# Fitting a nanobody to an Alteromonadaceae NADH-quinone reductase

The site on this NADH-quinone reductase from Alteromonadaceae poses a problem of mixed chemistry. Leucine and isoleucine side chains lie among polar groups, charges and exposed backbone, so a binder has to cover greasy surface while compensating the polar atoms it takes away from water. Every structure and outcome here is computed by a model, and none is measured.

Target sequence, possibly a single domain of the protein: MNLYIESLEGGNYLASTGMGATRTLVRDKKLQPKTFHCLNEIREHFDSQSFEQVWLRQSTPYEEMVGQTDDPGALELEIEW

Starting nanobody: EVQLVESGGGLVQPGGSLTLSCAASGFTSSNIVLAWYRQAPGKKRELVAGINTRGTAAYMDSVKGRFTISRDNAKNSVYLQMNSLRAEDTAVYYCAAIDLGARSPSSKDQYWGQGTLVTVSS

Predicted starting complex, target first:
Amino acid sequence: MNLYIESLEGGNYLASTGMGATRTLVRDKKLQPKTFHCLNEIREHFDSQSFEQVWLRQSTPYEEMVGQTDDPGALELEIEW
Amino acid sequence: EVQLVESGGGLVQPGGSLTLSCAASGFTSSNIVLAWYRQAPGKKRELVAGINTRGTAAYMDSVKGRFTISRDNAKNSVYLQMNSLRAEDTAVYYCAAIDLGARSPSSKDQYWGQGTLVTVSS
């Protein structure tokens, strides 16, 4: 199970989990993409869960509104979580 | 106070080389991702290359094989070696950092330098 973090302009984040090419975006109680206001909020959301790899991606603001797991051409950087 | 200071930009001919440097200071943790972004006029800022604390690097496809990111943790510096430069590489290049060790909701975890201009032109 991997964690995928997407940084947004303005210092906010989206988070997804998955294996391989399949990713599931974390959503709020209204099933909208959950916006995290700092990295610590992501850590708290996944309390005690370990991940095999954690990946960081920066996306454009337009793509953040779509909530898709695929973003062809976006760089991902493996990070120490 | 966190500071990122870029240097090394300038005018270079196509096919030339340039090394960008970024001095990073003021971080309270050792778990910092460092990266180079660029922004050409009228375009969105894009991630060019990033490097984690262990020295593992990632590159955008158009610079792979031509650019090399590296870091020197003893000097808190990150570098971008740019070879085989093309006109399309013309942009303001920004050093950026994400502090993965930030634990407070009130703490910033993303930081940017002021930028250094690279112009690739005949």
């Amino acid at each position: 199970m991997n964690l995928y973090i997407e940084s947004l302009e303005g210092g906010n984040y989206l988070a997804s989990t998955g294996m391989g090419a399949t990713r599931t975006l974390v959503r709020d109680k209204k099933l909208q993409p959950k916006t995290f206001h700092c990295l610590n909020e992501i850590r708290e959301h996944f309390d005690s869960q370990s991940f095999e790899q954690v990946w960081l991606r920066q996306s454009t603001p337009y793509e953040e509104m779509v909530g898709q797991t695929d973003d062809p051409g976006a760089l991902e950087l493996e990070i120490e979580w | 106070e966190v500071q990122l200071v870029e240097s090394g930009g300038g005018l270079v001919q196509p096919g030339g080389s340039l090394t960008l440097s970024c001095a990073a200071s003021g971080f309270t943790s050792s778990n910092i991702v460092l990266a180079w972004y660029r922004q050409a006029p009228g375009k969105k800022r894009e991630l060019v290359a990033g490097i984690n604390t262990r020295g593992t690097a990632a590159y955008m496809d158009s610079v792979k094989g031509r650019f090399t990111i590296s870091r020197d943790n003893a000097k808190n510096s990150v570098y971008l070696q740019m070879n085989s430069l093309r006109a399309e590489d013309t942009a303001v290049y920004y050093c950026a950092a994400i502090d993965l060790g930030a634990r407070s909701p009130s703490s910033k975890d993303q930081y940017w330098g002021q930028g250094t201009l690279v112009t690739v032109s005949s």

Numbering runs sequentially along each chain and follows no antibody scheme. All substitutions are in the binder, whose variable loops are CDR1, CDR2 and CDR3. Each variant is made from and compared with the running best, initially the starting nanobody.

## 1. Position 54

Changing arginine 54 to asparagine makes predicted affinity far lower. In CDR2, Arg54 forms a salt bridge with target Glu80, and with asparagine there the model cannot place the binder reliably. A short, neutral amide probably lacks both the reach and the charge for this pairing. Arg54 stays.

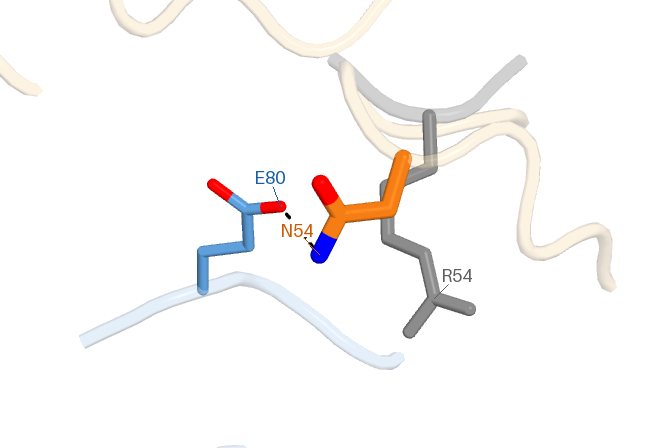
Arginine 54 to asparagine beside target Glu80, with the old side chain gray, the new one orange and target residues blue. Each close-up shows one of several predicted models, with close polar atoms joined by dashes; the text counts only contacts that most of the models share.

## 2. Positions 33, 51 and 105

Together, valine 33 to methionine, isoleucine 51 to methionine and proline 105 to arginine are predicted to be highly deleterious. Beforehand, Val33 in CDR1 rests against target Leu77 and Ile79, while binder Ile51 and Pro105 only graze the target. The variant has no dependable pose, so the damage cannot be traced to any one substitution, and all are discarded.

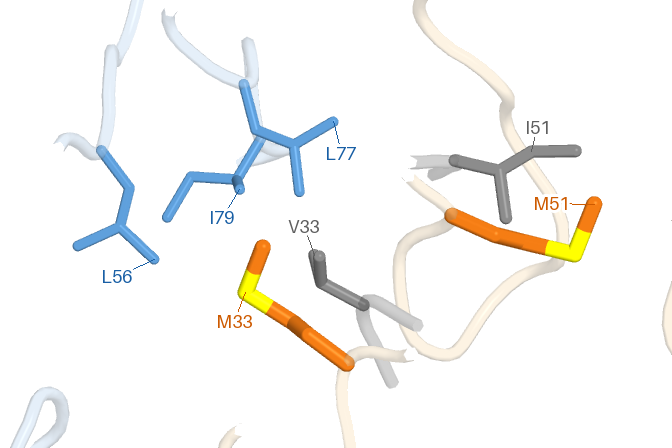
Valine 33 to methionine and isoleucine 51 to methionine, with target Leu56, Leu77 and Ile79.

## 3. Position 50

Glycine 50 to asparagine is predicted to improve binding. This CDR2 glycine hardly reaches target Leu77, whereas asparagine lies against it and hydrogen-bonds to target Gln58. Binder Ile98 also gains contact with that glutamine. The new side chain seems to fill unused space while offering a polar partner, since amides can both donate and accept hydrogen bonds. This variant becomes the running best.

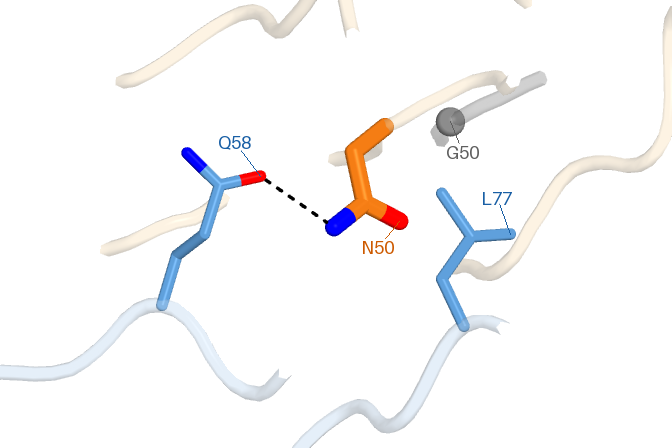
Glycine 50 to asparagine, with target Gln58 and Leu77.

## 4. Position 110

With glutamine 110 to tyrosine, predicted affinity is lower. Gln110 in CDR3 contacts target Gly11 and Tyr13, hydrogen-bonding to Tyr13 and the backbone of Asn12. Tyrosine instead meets target Gly10 and bonds to Gln58. The bulky ring may fit this spot poorly, and a new hydrogen bond need not bring a net gain. Gln110 is retained.

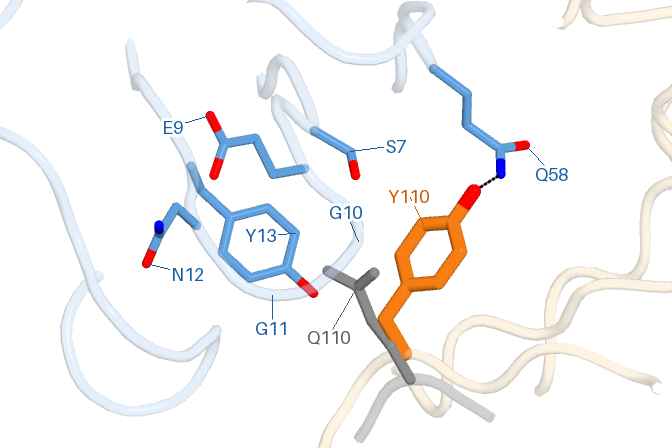
Glutamine 110 to tyrosine, with target Gly10, Gly11, Asn12, Tyr13 and Gln58.

## 5. Position 105

Proline 105 to serine is predicted to be neutral. The CDR3 proline has no consistent target contact, and serine only brushes target Cys38, Asn40 and Glu44. A small residue at the rim probably has little to gain or lose. The running best keeps proline.

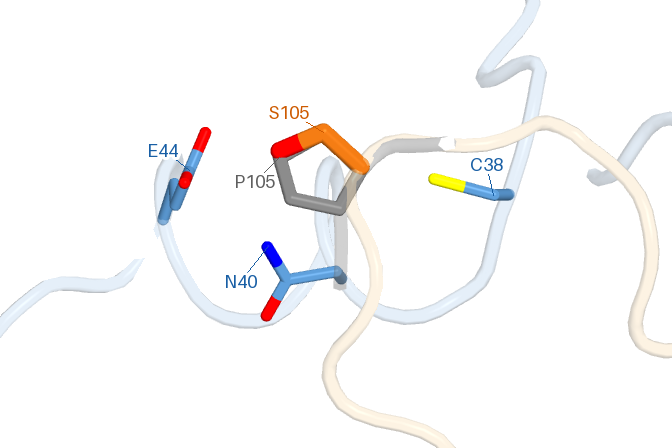
Proline 105 to serine, with target Cys38, Asn40 and Glu44.

## 6. Position 35

Alanine 35 to threonine is predicted to be beneficial. The CDR1 alanine scarcely meets target Gln58, but threonine presses against it and forms a hydrogen bond. Its hydroxyl and methyl groups plausibly supply polarity and snug fit together.

The surroundings adjust too. Binder Tyr37 loses its own bond to target Gln58, and binder Val33 leaves target Leu77. Meanwhile, Leu47 in the nanobody framework gains contact with target Ser59 and Ala74 and a backbone hydrogen bond to Thr60. Thr35 joins Asn50 in the running best.

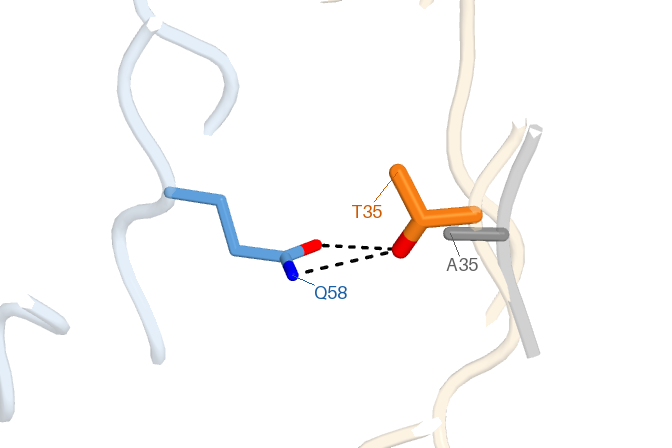
Alanine 35 to threonine, with target Gln58.

## 7. Positions 35, 59 and 109

Combining threonine 35 to valine, tyrosine 59 to leucine and aspartate 109 to tyrosine is predicted to impair binding severely. Valine resembles threonine in shape but has no hydroxyl, and the bond to target Gln58 disappears. Asp109 in CDR3 hydrogen-bonds to target Tyr13 and the backbone of Leu39; tyrosine still touches target Tyr13 and Cys38 but makes neither bond. Binder position 59 only skims target Leu75 either way. The lost hydrogen bonds are likely culprits, though their effects cannot be separated here. The variant is dropped.

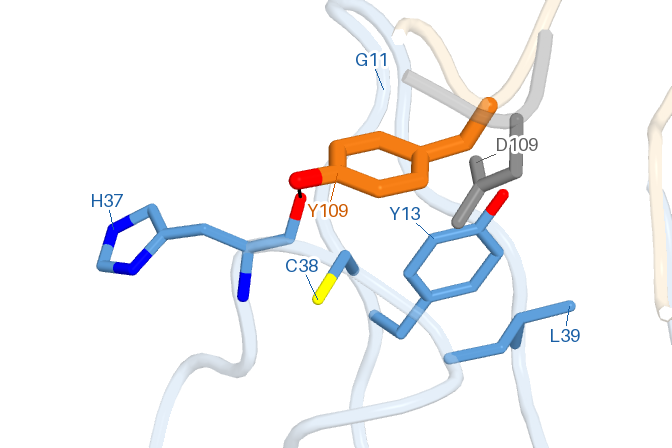
Aspartate 109 to tyrosine, with target Tyr13, Cys38 and Leu39.

## 8. Positions 31, 54 and 98

Asparagine 31 to lysine, arginine 54 to tyrosine and isoleucine 98 to asparagine leave the nanobody far less likely to bind, by the model. In the running best, Asn31 bonds to the backbone of target Glu80, Arg54 pairs with its charge, and Ile98 sits against target Leu56 and Gln58. The variant alters all these partners at once and yields no trustworthy pose, so blame cannot be divided. The running best stands.

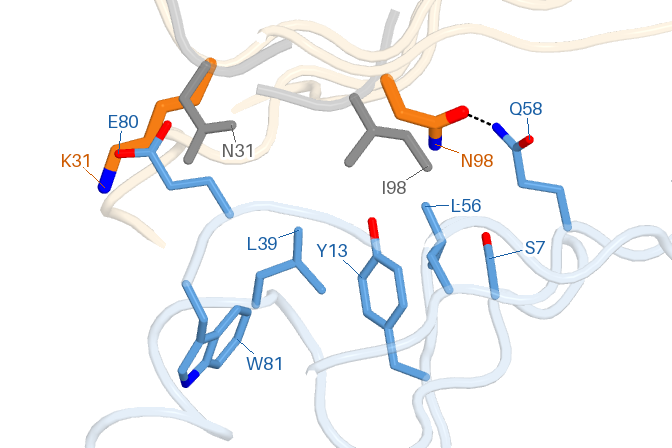
Isoleucine 98 to asparagine and asparagine 31 to lysine, with target Leu56, Gln58 and Glu80.

## 9. Position 103

Arginine 103 to lysine leaves predicted affinity about the same. Arg103 in CDR3 leans on target Arg43, bringing like charges close, while lysine makes only glancing contact with target Asn40. Relief of repulsion may offset the lost packing, or neither may matter much. Arg103 remains.

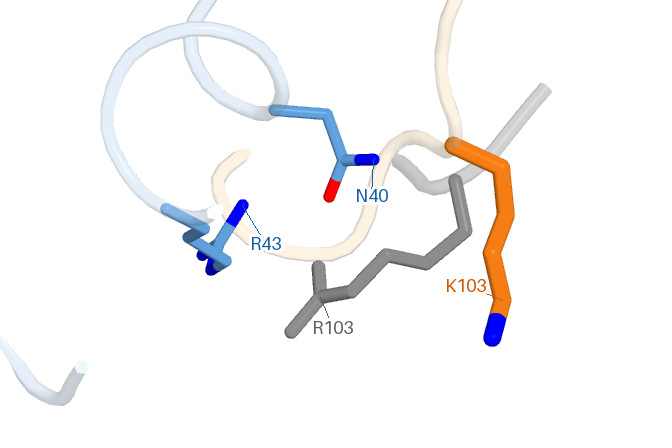
Arginine 103 to lysine, with target Asn40 and Arg43.

## 10. Positions 54, 100 and 107

Arginine 54 to tyrosine, leucine 100 to glutamate and serine 107 to glutamine are jointly predicted to be very damaging. No reliable pose emerges, so only the old contacts offer clues. Tyrosine cannot reproduce the salt bridge to target Glu80, and glutamate would put a charge where binder Leu100 meets the nonpolar target Ile79. Binder Ser107 has only marginal contact with target Cys38. The first two substitutions are plausible causes, but neither is isolated. None is kept.

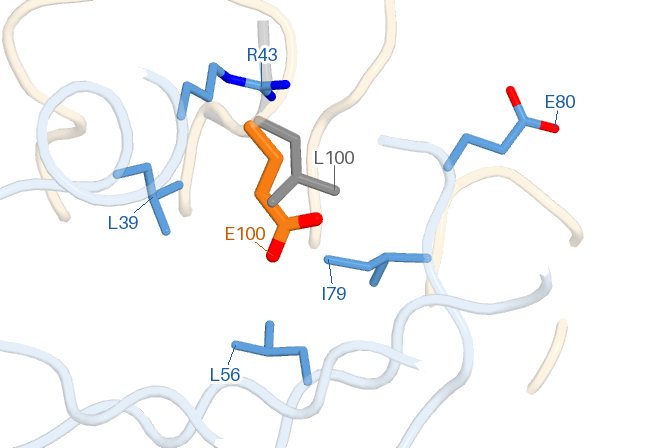
Leucine 100 to glutamate, with the variant laid onto the earlier design's pose near target Leu39, Arg43, Leu56 and Ile79.

## 11. Positions 35, 50 and 110

After threonine 35 to alanine, asparagine 50 to glycine and glutamine 110 to tyrosine, predicted affinity is much lower. Returning positions 35 and 50 to their starting residues removes their hydrogen bonds to target Gln58, and binder Leu47 loses its backbone bond to target Thr60. Tyr110 still touches target Tyr13 but bonds to Ser7 instead. The result agrees with variants 3, 4 and 6, which test these positions singly. The running best is unchanged.

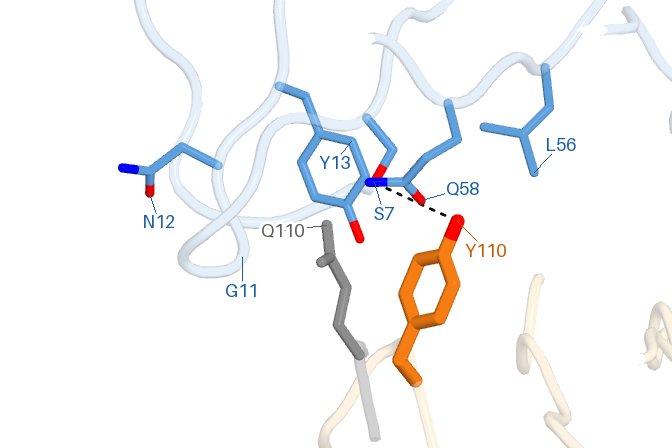
Glutamine 110 to tyrosine, with target Ser7, Gly11 and Tyr13.

## 12. Position 110

Glutamine 110 to asparagine is predicted to be tolerated, with little change. The shorter amide keeps contact with target Gly11 but gives up both packing and hydrogen bonding with Tyr13. That bond therefore looks dispensable, which suggests that tyrosine's penalty in variant 4 owes more to size or shape. Gln110 stays.

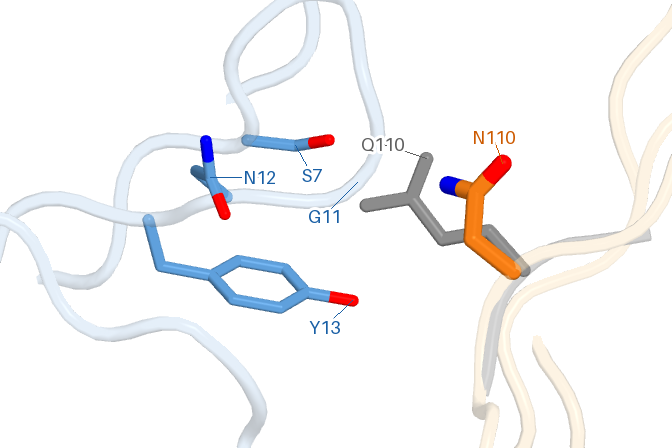
Glutamine 110 to asparagine, with target Gly11, Asn12 and Tyr13.

## 13. Position 109

Aspartate 109 to tryptophan is predicted to be strongly deleterious. Aspartate nestles against target Tyr13, Cys38 and Leu39, whereas tryptophan lies against target Glu9 and makes none of aspartate's hydrogen bonds. Binder Thr35, Leu47 and Gln110 also lose contacts. The large indole cannot accept hydrogen bonds as a carboxylate does, and it appears to shift the wider interface. It is not adopted.

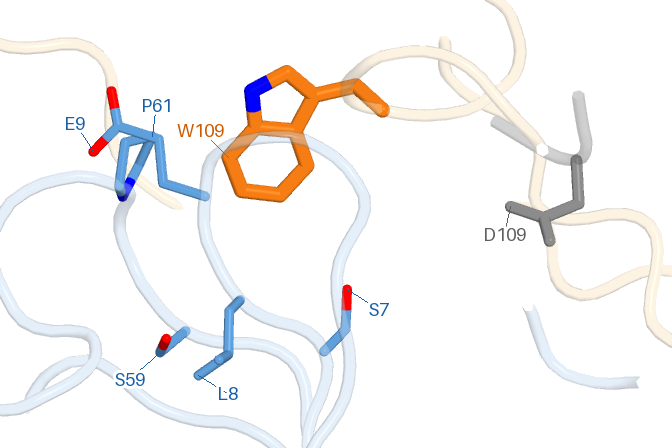
Aspartate 109 to tryptophan, with the old binder laid onto the new pose near target Ser7, Leu8 and Glu9.

## 14. Positions 33, 100 and 107

Valine 33 to leucine, leucine 100 to phenylalanine and serine 107 to glycine together give higher predicted affinity. Leu33 keeps valine's contact with target Leu56 and also reaches Leu77. Phe100 preserves the backbone hydrogen bond to target Arg43 and the contact with Ile79, while adding target Leu39, Leu56 and Trp81. Binder position 107 stays at the fringe, by target Cys38.

The larger nonpolar side chains probably cover the hydrophobic patch more completely, although no single substitution can be given the credit. All three enter the running best.

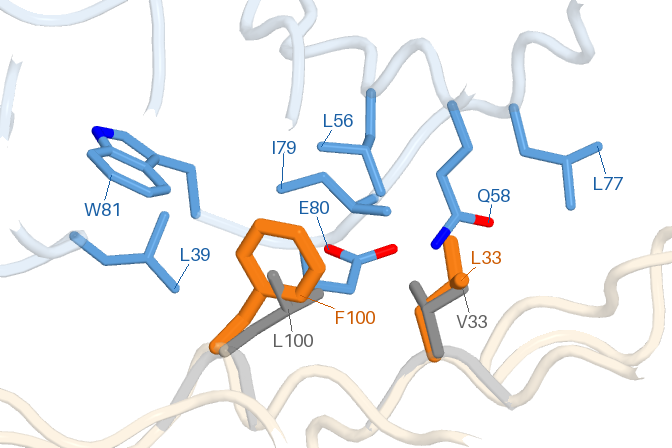
Leucine 100 to phenylalanine and valine 33 to leucine, with target Leu39, Leu56, Leu77, Ile79 and Trp81.

## 15. Positions 35, 98 and 109

With threonine 35 to aspartate, isoleucine 98 to valine and aspartate 109 to serine, the model finds binding much less likely. It settles on no convincing pose, so the new contacts are unknown. Possible causes include a charge buried beside target Gln58, thinner packing against target Leu56, and a serine too short to link target Tyr13 with the Leu39 backbone. The variant is set aside.

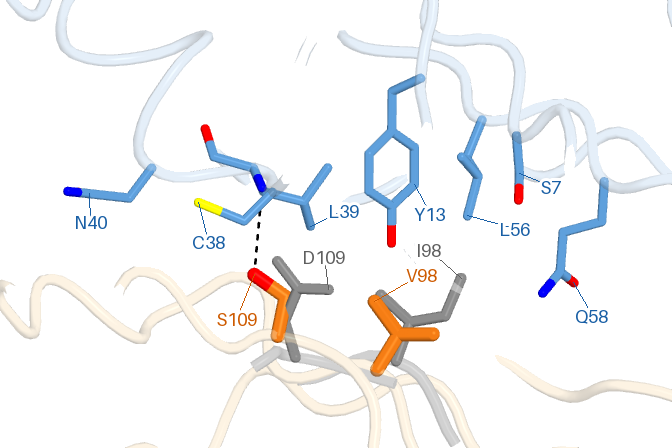
Aspartate 109 to serine and isoleucine 98 to valine, with target Tyr13, Leu39, Leu56 and Gln58.

## 16. Position 98

Isoleucine 98 to asparagine is predicted to impair binding. This CDR3 position trades nonpolar contact with target Leu56 for hydrogen bonds to target Tyr13 and Gln58, and binder Thr35 loses its packing against that glutamine. An amide must shed water to form such bonds, and here they probably fail to repay that cost and the lost packing. Ile98 is retained.

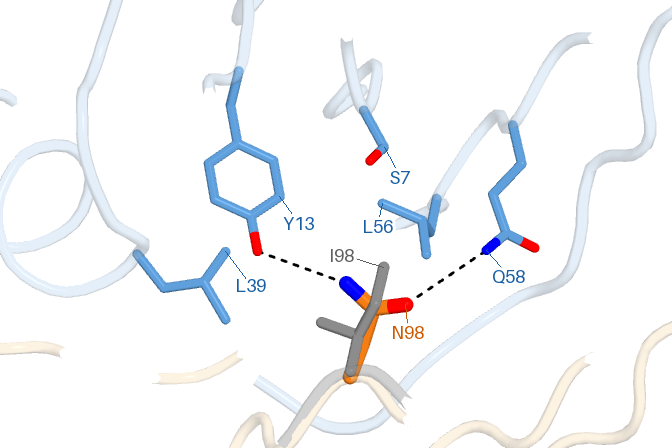
Isoleucine 98 to asparagine, with target Tyr13, Leu56 and Gln58.

## 17. Position 109

Aspartate 109 to proline makes predicted affinity far lower. Proline loses the hydrogen bonds to target Tyr13 and Leu39 and merely grazes Gln58. The loop appears to rearrange: binder Gly107 gains backbone bonds to target Ser7 and Tyr13, while binder Phe100 loses its bond to target Arg43. As with tyrosine and tryptophan, the missing carboxylate is a likely cause, perhaps compounded by proline's rigidity. Asp109 stays.

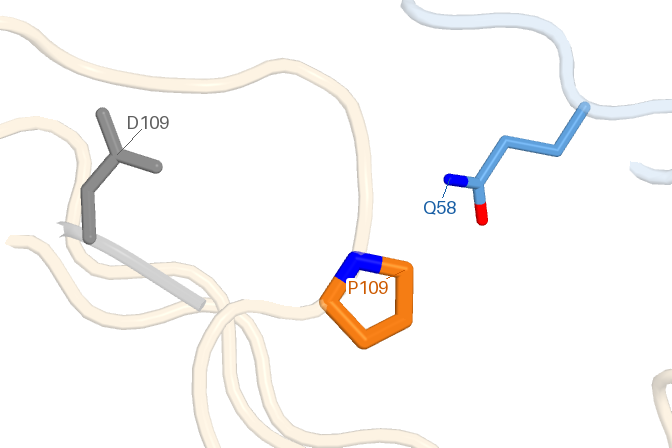
Aspartate 109 to proline, with the old binder laid onto the new pose near target Gln58.

## The final design and what this target wants

The overall best is variant 14, which carries valine 33 to leucine, alanine 35 to threonine, glycine 50 to asparagine, leucine 100 to phenylalanine and serine 107 to glycine. Its predicted affinity is far higher than that of the starting nanobody, and its interface is modelled with confidence.

Final sequence: EVQLVESGGGLVQPGGSLTLSCAASGFTSSNILLTWYRQAPGKKRELVANINTRGTAAYMDSVKGRFTISRDNAKNSVYLQMNSLRAEDTAVYYCAAIDFGARSPSGKDQYWGQGTLVTVSS

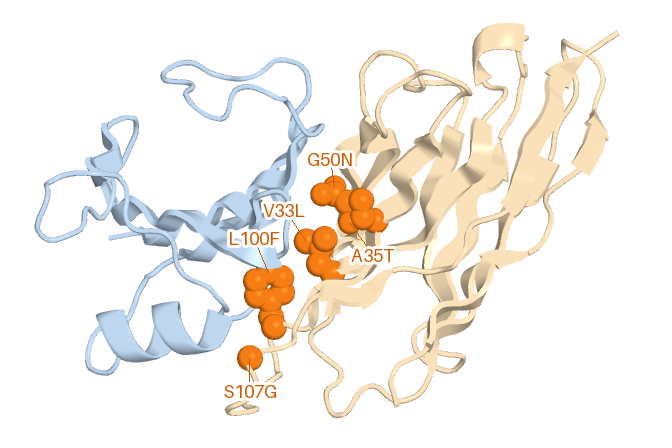
The whole final complex, with the target pale blue, the binder pale orange and side chains that differ from the start as orange spheres.

The predictions favor a binder with charged anchors at positions 54 and 109. Arg54 pairs with target Glu80, and in the final design with Glu78 as well, while Asp109 hydrogen-bonds to target Tyr13 and the Leu39 backbone. Every variant that replaces either anchor is predicted to bind far less well.

They also favor compact polar side chains, Thr35 and Asn50, as partners for target Gln58. Over the patch formed by target Leu39, Leu56, Leu77, Ile79 and Trp81, they favor nonpolar ones: Ile98, along with Leu33 and Phe100, whose support comes only from a combined variant. Binder positions 103, 105 and 110 tolerate lysine, serine and asparagine respectively, with no predicted gain.

By the model, the things to avoid are removing either anchor, placing a bulky tyrosine at position 110, and trading the hydrophobic packing at position 98 for extra hydrogen bonds.